User: How can a nanobody grip a site where greasy side chains sit among charged groups, amides and loop backbone? The target is the Komagataella methylated-DNA--protein-cysteine methyltransferase.

Target sequence: MLNYTVFTSKFGTALAVYEDDTIVYISLGSDNLKLIQEMKSDFNAIDEPINANVDQKTVEGLKHYLDNQDAPQPKYSYHLFGTKFQRDVWDRLIQSKRGETFTYSGLAEKLGLSASSSRAVANAVGANRISILIPCHRVLRKDGDLGGYRWGPTIKKKLLVEEAQSLNAV

Starting nanobody: EVQLVESGGGLVQAGESLRLSCAASGSISRALMVGWYRQPPGKQREGVAAIYLNDSTKYAESVKGRFAISKANAKNTVYLQMNSLRPEDTAVYYCKVMRFTTDYWGQGTQVTVSS

Predicted starting complex, target first:
């Protein structure tokens, strides 16, 4: 049975969809009702109800991680809805660390692909449904352009700055 | 690859000011972080001041109110204005630029503050 929880974080309102400790979806925004509506739209093809869960126990680790720059990454399982290629890209991003960044071509090379696969990698990165814990915000265009981010450039910039601050304590 | 060259160090008396410059051989406008670190004699290198991609700044507690970091993107240069210098500010000062997949360090400039 899938459940969802909506909670506040320093990056905005978050919505997580999960079953037990298995995460299937995390979105960010500023409007609770819009996030719920987007979730229902994104899961419309899934013939399974998603029940609201007021108990925040499952997402406590995620909330702590979002709100505390030095918090350890929570240990969740992931159910990754996507092609094998998409899942390979997302699995590599999950292995990255705070403050690590990639170009799209650099990520292709780390996957054992030619740099010419950078467009296919970019499409897979953009198809990510699990914000922050699958850290697609860490993938940038060449020459320092942030590129796109599914949850908006303001959140992407904030995530990158927070991770840079964590590595470069002043 | 980006090269960083610091300048503006020297010997000064306590209470005086210095301005350090860090010239970068490449663009710093999209750096995730540009900043200054220092290594006092016999101590580990420590952070002094930083500017992040969102233009926010951070300062070590020991220099707040006395030091100001700035940058000129058009000149690919980072500055550190150091006012009200104290003998404990004596150190080799290093420029750091954190770009996408690579951090760059300068070779350092000596600042010596005598009483």
């Amino acid at each position: 049975m899938l459940n969802y929880t909506v909670f506040t974080s320093k990056f905005g309102t978050a919505l997580a969809v999960y079953e037990d400790d298995t995460i299937v979806y995390i979105s960010l925004g500023s409007d609770n009702l819009k996030l719920i509506q987007e979730m229902k739209s994104d899961f419309n093809a899934i013939d399974e109800p998603i029940n609201a869960n007021v108990d925040q126990k499952t997402v406590e680790g995620l909330k702590h991680y979002l709100d505390n720059q030095d918090a350890p990454q929570p240990k969740y399982s992931y159910h990754l809805f996507g092609t094998k290629f998409q899942r390979d890209v997302w699995d590599r991003l999950i292995q990255s660390k705070r403050g690590e960044t990639f170009t799209y071509s650099g990520l292709a090379e780390k996957l054992g692909l030619s740099a010419s696969s950078s467009r296919a990698v970019a499409n897979a990165v953009g198809a990510n449904r699990i914000s922050i814990l699958i850290p697609c915000h860490r993938v940038l265009r060449k020459d320092g352009d942030l590129g796109g981010y599914r949850w908006g450039p303001t959140i992407k910039k904030k995530l990158l700055v927070e991770e840079a601050q964590s590595l470069n304590a002043v | 690859e980006v090269q960083l060259v610091e300048s503006g160090g020297g010997l000064v008396q306590a209470g005086e000011s210095l301005r350090l410059s860090c010239a970068a051989s490449g663009s710093i406008s999209r750096a995730l972080m540009v900043g200054w670190y220092r290594q006092p004699p016999g101590k580990q290198r420590e952070g002094v001041a930083a500017i992040y991609l969102n233009d926010s700044t951070k300062y070590a507690e020991s220099v707040k109110g006395r030091f100001a970091i700035s940058k000129a993107n058009a000149k690919n240069t980072v500055y550190l204005q150091m006012n009200s210098l104290r003998p404990e500010d004596t150190a080799v000062y290093y420029c750091k630029v954190m770009r996408f997949t690579t951090d760059y360090w300068g070779q350092g400039t000596q600042v010596t503050v005598s009483s």

Reply: It has to cover the nonpolar surface without stranding polar groups away from water or a partner. Every structure and binding effect here is predicted; none is measured. Numbering runs sequentially along each chain, without an antibody scheme.

User: Does the binder gain or lose affinity with F100->G?

Reply: It gains a great deal of predicted affinity. In CDR3, F100 lies against target L140, D143 and G144, and its backbone hydrogen-bonds to target T101. Glycine only grazes that area, and binder R30 and M98 lose contacts, but binder L32 settles onto target L160, V161 and A164. Removing the ring may let the binder seat better against that helix. The change is kept.

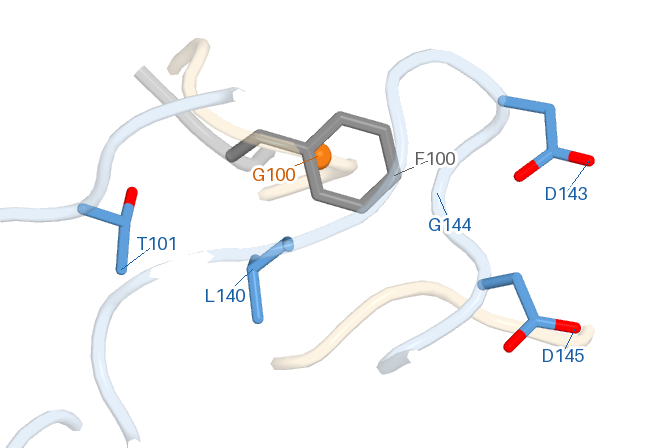
F100->G, with the old side chain gray, the new residue orange, and target T101, L140, D143, G144 and D145 blue. Only one of the repeated predictions is pictured each time, with dashes for its possible hydrogen bonds; the text follows the consensus of the predictions, so the two can differ.

User: Would Y59->T raise or lower binding relative to the best design so far?

Reply: Neither; predicted binding is about the same. Both side chains at this CDR2 position only brush target V170, so the ring probably contributes little. Y59 stays.

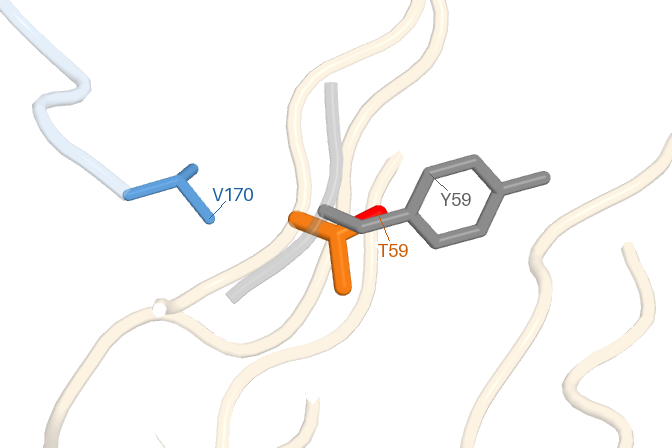
Y59->T beside target V170.

User: Would L53->W compromise the binder's hold?

Reply: Yes, the predicted hold is far weaker. L53 in CDR2 nestles against target L146 and K157. With tryptophan, the binder has no reliable modelled position, so crowding by the larger ring is only a guess.

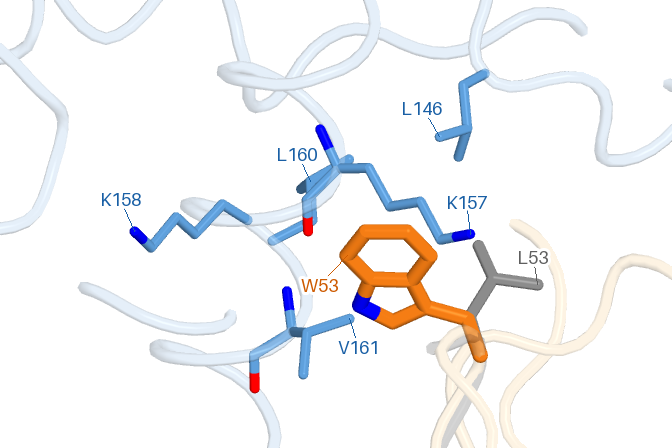
L53->W laid onto the earlier pose, near target L146, K157 and V161.

User: How does N54->D fare against the target?

Reply: It fares better in the predictions and is carried forward. Both residues at this CDR2 position rest on target V161, and binder R30 regains its contact with target G144. Aspartate keeps asparagine's size and adds a negative charge, which may suit nearby target K157, although no salt bridge appears.

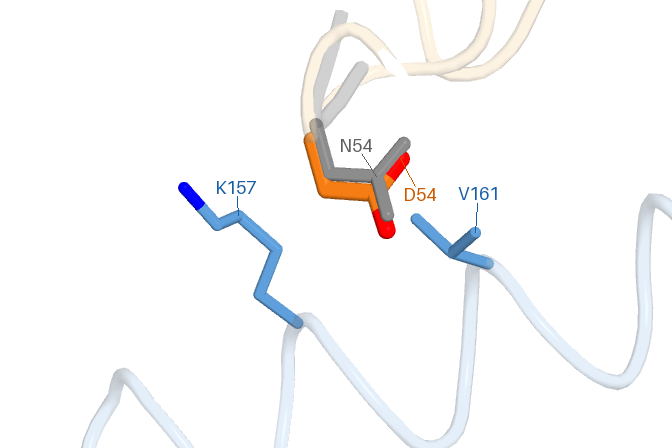
N54->D with target K157 and V161.

User: Is R30->T harmful or helpful to the complex?

Reply: Neither; it is predicted to be roughly neutral. R30 in CDR1 leans on target G144, which threonine hardly reaches. That contact seems to count for little at this stage, and R30 remains.

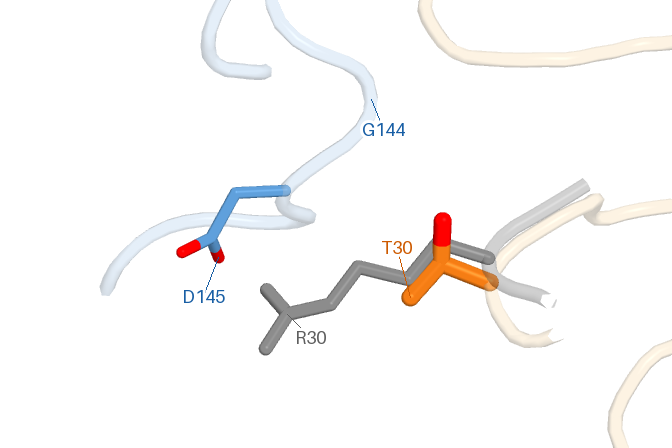
R30->T near target G144 and D145.

User: Does L32->F lose or gain affinity?

Reply: It loses heavily in predicted affinity. L32 in CDR1 fits against target L160, V161 and A164, while the phenylalanine design cannot be placed with confidence. Both residues are nonpolar, so the trouble may be the size and shape of a rigid ring.

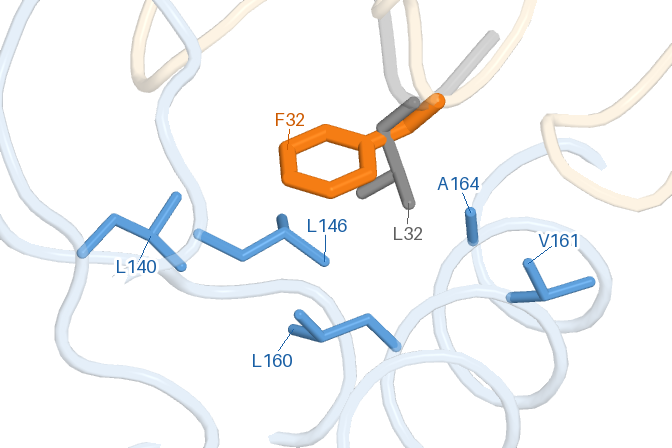
L32->F among target L140, L146, L160, V161 and A164.

User: Would D54->M be expected to raise or lower binding?

Reply: It is expected to lower it greatly. Methionine leaves target V161 for target K157 and K158, and binder R30 loses target G144. A long, uncharged chain seems a poor substitute for a short acid beside these lysines.

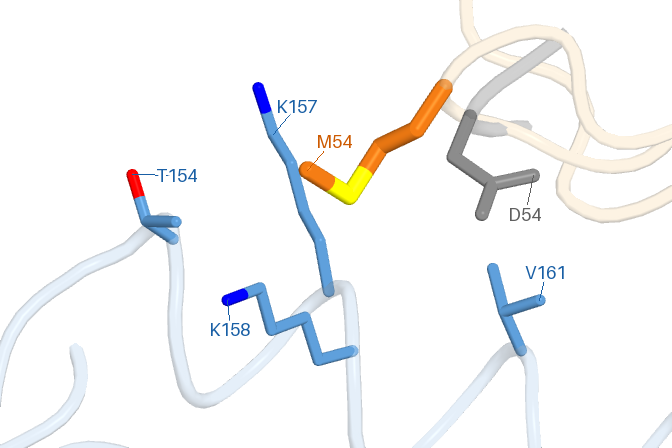
D54->M with target T154, K157, K158 and V161.

User: Is K58->N likely to loosen the binder's grip?

Reply: Yes, the modelled grip is much looser. K58 in CDR2 lies along target Q165, whereas asparagine only skims target Q165 and V170. Binder A60 also loses its contact with target V170. Asparagine probably lacks the necessary reach.

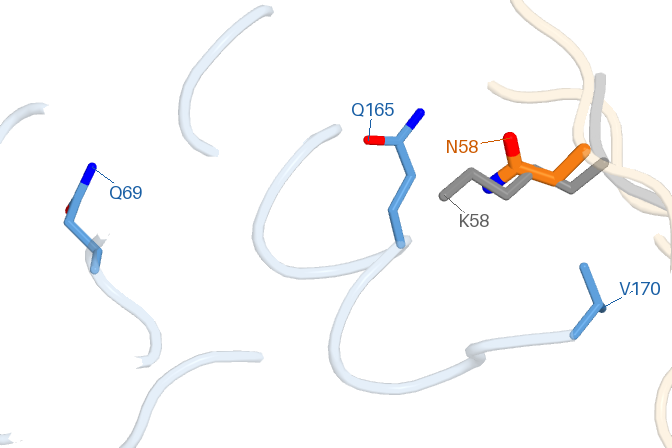
K58->N near target Q69, Q165 and V170.

User: How does Y52->W compare with the best design so far?

Reply: It is predicted to fare far worse. Y52 in CDR2 covers target V161, A164 and Q165. Tryptophan keeps these and adds target N168, but binder Y37 loses its hydrogen bond to that residue, and binder R30 and K58 lose target G144 and Q165, respectively. The bigger ring may gain surface at its neighbours' expense.

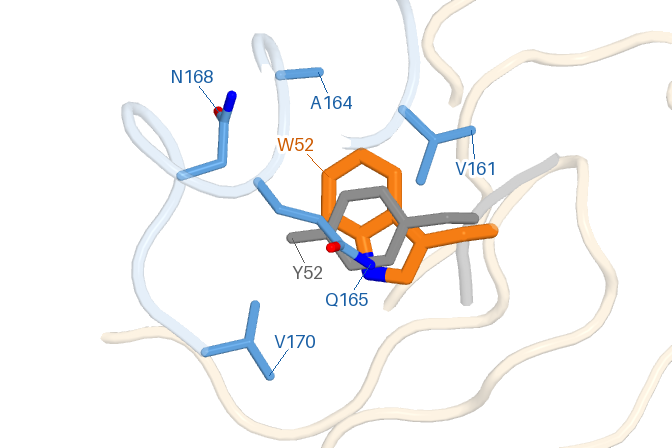
Y52->W against target V161, A164, Q165 and N168.

User: Does Y52->L help or harm the complex?

Reply: It harms the predicted complex badly. The tyrosine's seat on the target helix gives way to an uncertain binding arrangement. Nonpolar character alone seems insufficient, perhaps because leucine lacks the flat aromatic face and hydroxyl.

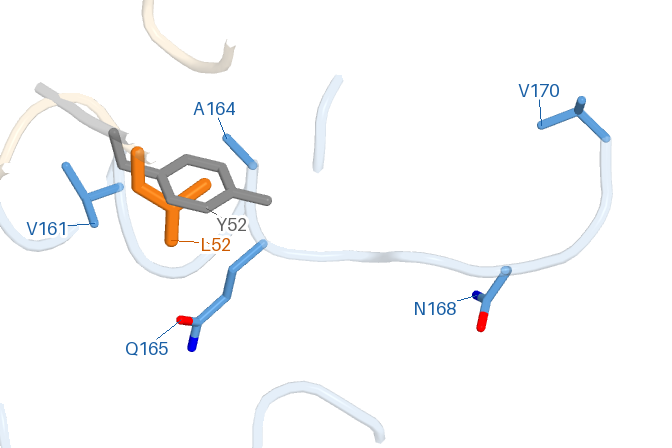
Y52->L with target V161, A164, Q165 and N168.

User: Is affinity gained or lost with K58->I?

Reply: Much of the predicted affinity is lost. No dependable pose emerges to show what replaces lysine's contact with target Q165. Isoleucine, like asparagine, is shorter and uncharged, so length, charge or both may matter.

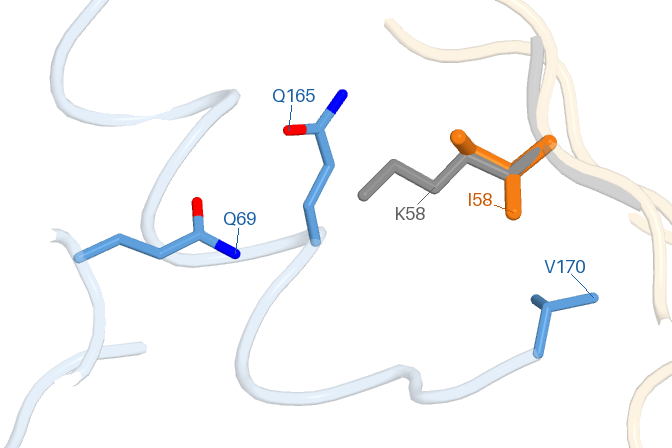
K58->I laid onto the earlier pose, beside target Q69, Q165 and V170.

User: Would the binder change T101->S raise or lower binding?

Reply: Raise it, according to the prediction. The CDR3 threonine rests against target T101, F102 and T103. Serine instead sits against target E100 and T101, hydrogen-bonding to the latter's backbone and side chain, with its own backbone taking part. Shedding a methyl group may let these polar groups line up.

Elsewhere, binder Y52 gains a hydrogen bond to the target N168 backbone and binder M98 meets target A164. Binder L32 leaves target V161 and A164, and binder A60 leaves target V170. This becomes the best design so far.

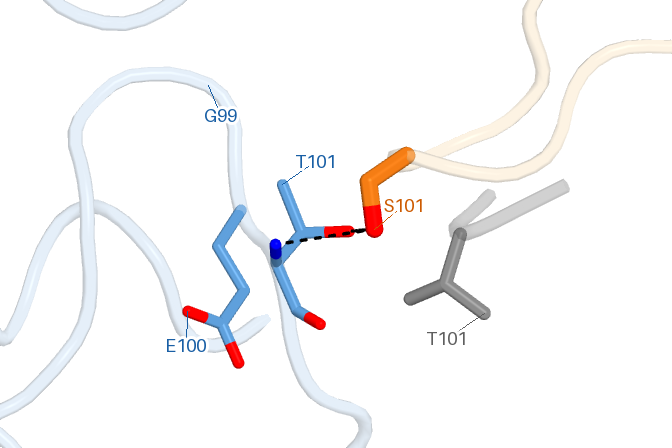
T101->S with the old binder laid onto the new pose, beside target G99, E100 and T101.

User: With that serine in place, would K58->N compromise the hold?

Reply: Yes, the predicted loss is again large. Firm contact with target Q165 dwindles to a light touch. Binder Y52 loses its hydrogen bond, binder M98 leaves target A164, and binder S101 trades target E100 for F102. The lysine may help steady the wider interface.

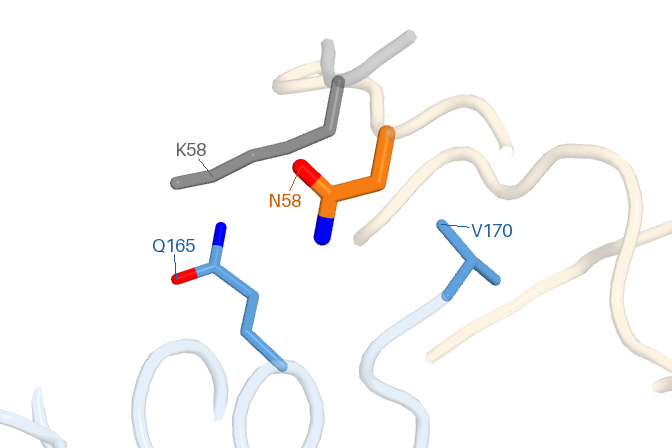
K58->N beside target Q165 and V170.

User: How does S101->L fare?

Reply: Far worse, as modelled. Leucine still touches target E100 but loses all of serine's hydrogen bonds to target T101. The salt bridge from binder R30 to target D143 also goes, as does the hydrogen bond from binder S56 to target Q165. Taken with threonine, this suggests that both a hydroxyl and small size count.

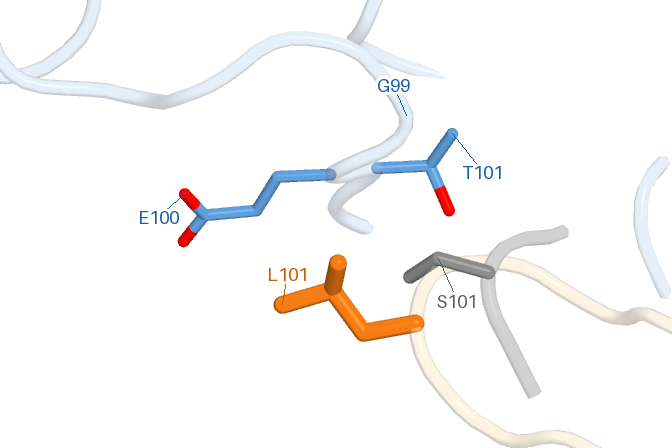
S101->L near target G99, E100 and T101.

User: Is M33->P helpful or harmful?

Reply: Very harmful to predicted binding. M33 in CDR1 lies against target N168, and the proline design finds no trustworthy placement. Proline shortens the side chain, removes the backbone NH and restricts the backbone's shape, any of which might be responsible.

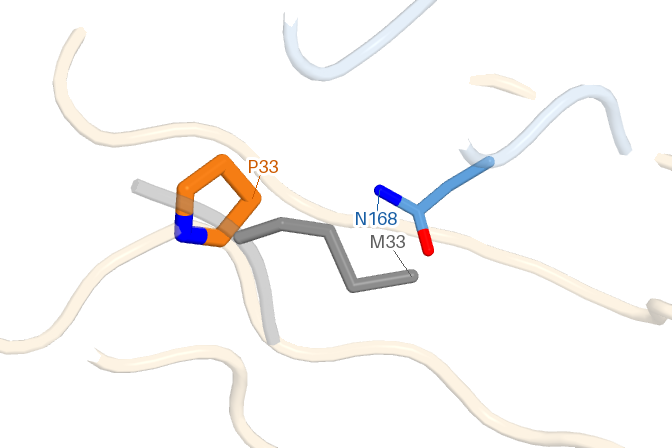
M33->P laid onto the earlier pose, next to target N168.

User: Does D54->Q gain or lose affinity?

Reply: Its computed affinity falls sharply. Aspartate rests on target V161, but glutamine finds no lasting partner and the binder shifts. Binder Y52, S56 and S101 lose hydrogen bonds. As with methionine, the side chain may be too long, since the shorter asparagine also lacks a charge yet keeps the contact.

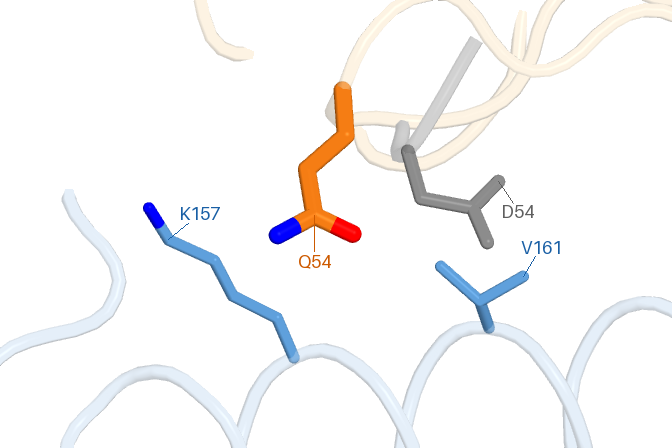
D54->Q with target K157 and V161.

User: Should G100->Y raise or lower binding?

Reply: It is expected to lower it by a wide margin. Glycine only brushes target T101 and L140, while tyrosine presses against target K142, D143 and G144 and hydrogen-bonds to their backbone. However, binder L53 loses target L146, binder S56 loses target Q165, and binder M98 moves from target A164 to L167. As with phenylalanine, a ring here seems to buy local contacts at the cost of fit elsewhere.

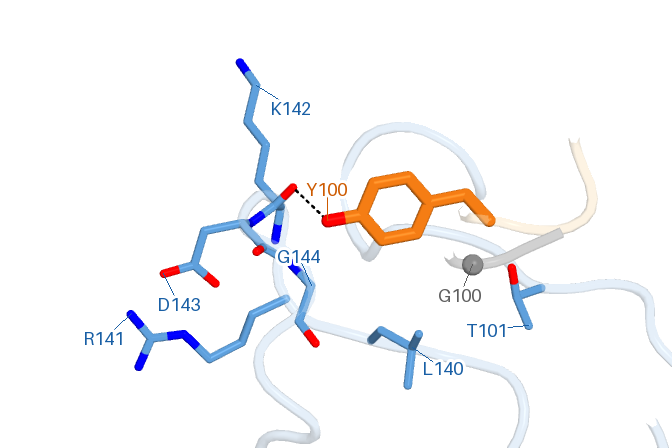
G100->Y beside target T101, L140, K142, D143 and G144.

User: Would Y52->R weaken the hold on the target?

Reply: Yes, the predicted hold suffers greatly. Arginine keeps target V161 and Q165 and hydrogen-bonds to the latter, but gives up target A164 and the N168 backbone. The binder moves, bringing its Y37 to target S166 and its G47 and K58 to target L167. Binder S56 and K96 lose hydrogen bonds, and binder S101 leaves target E100. Tyrosine's particular shape and hydroxyl seem hard to replace.

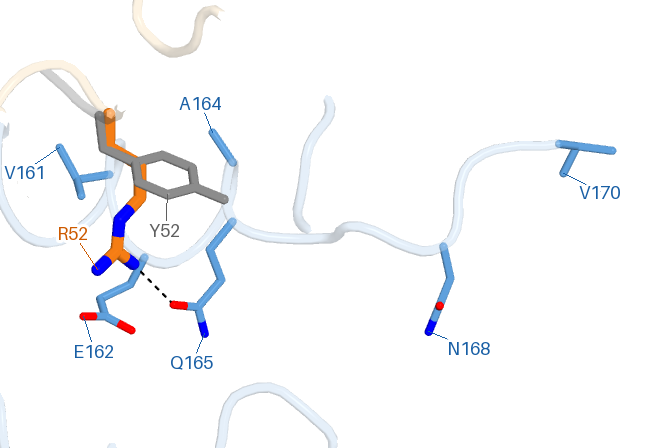
Y52->R among target V161, A164, Q165 and N168.

User: Which design is best overall?

Reply: The one carrying N54->D/F100->G/T101->S. It is predicted to bind far better than the starting nanobody, and its interface is modelled with confidence.

Its sequence: EVQLVESGGGLVQAGESLRLSCAASGSISRALMVGWYRQPPGKQREGVAAIYLDDSTKYAESVKGRFAISKANAKNTVYLQMNSLRPEDTAVYYCKVMRGSTDYWGQGTQVTVSS

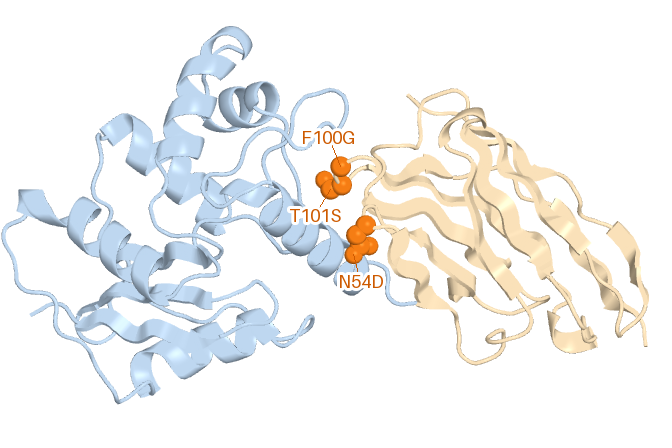
The final complex, with the target pale blue, the binder pale orange and the changes N54->D/F100->G/T101->S as orange spheres.

User: What does this target want from a binder?

Reply: The predictions favor a close fit along the target helix, largely through CDR2. Binder Y52 covers target V161, A164 and Q165 and hydrogen-bonds to the target N168 backbone. Beside it, they favor leucine at binder 53 against target L146 and K157, a short acid at 54 against target V161, and a long lysine at 58 along target Q165. Binder L32 meets target L160, and binder M33 meets target N168.

At the target's loops, they favor small CDR3 residues: glycine at binder 100, and serine at 101 to hydrogen-bond with target T101. Binder R30 forms salt bridges with target D143 and D145, though threonine does about as well in an earlier design. Binder S56, K96, M98 and R99 also make contacts, but their preferences are untested, and position 59 tolerates threonine.

The predictions disfavor large rings at binder 32, 53 and 100, longer neutral chains at 54, shorter neutral ones at 58, proline at 33, leucine at 101, and tryptophan, leucine or arginine at 52. They favor side chains that preserve the fit of the whole interface over those that add contacts in one spot.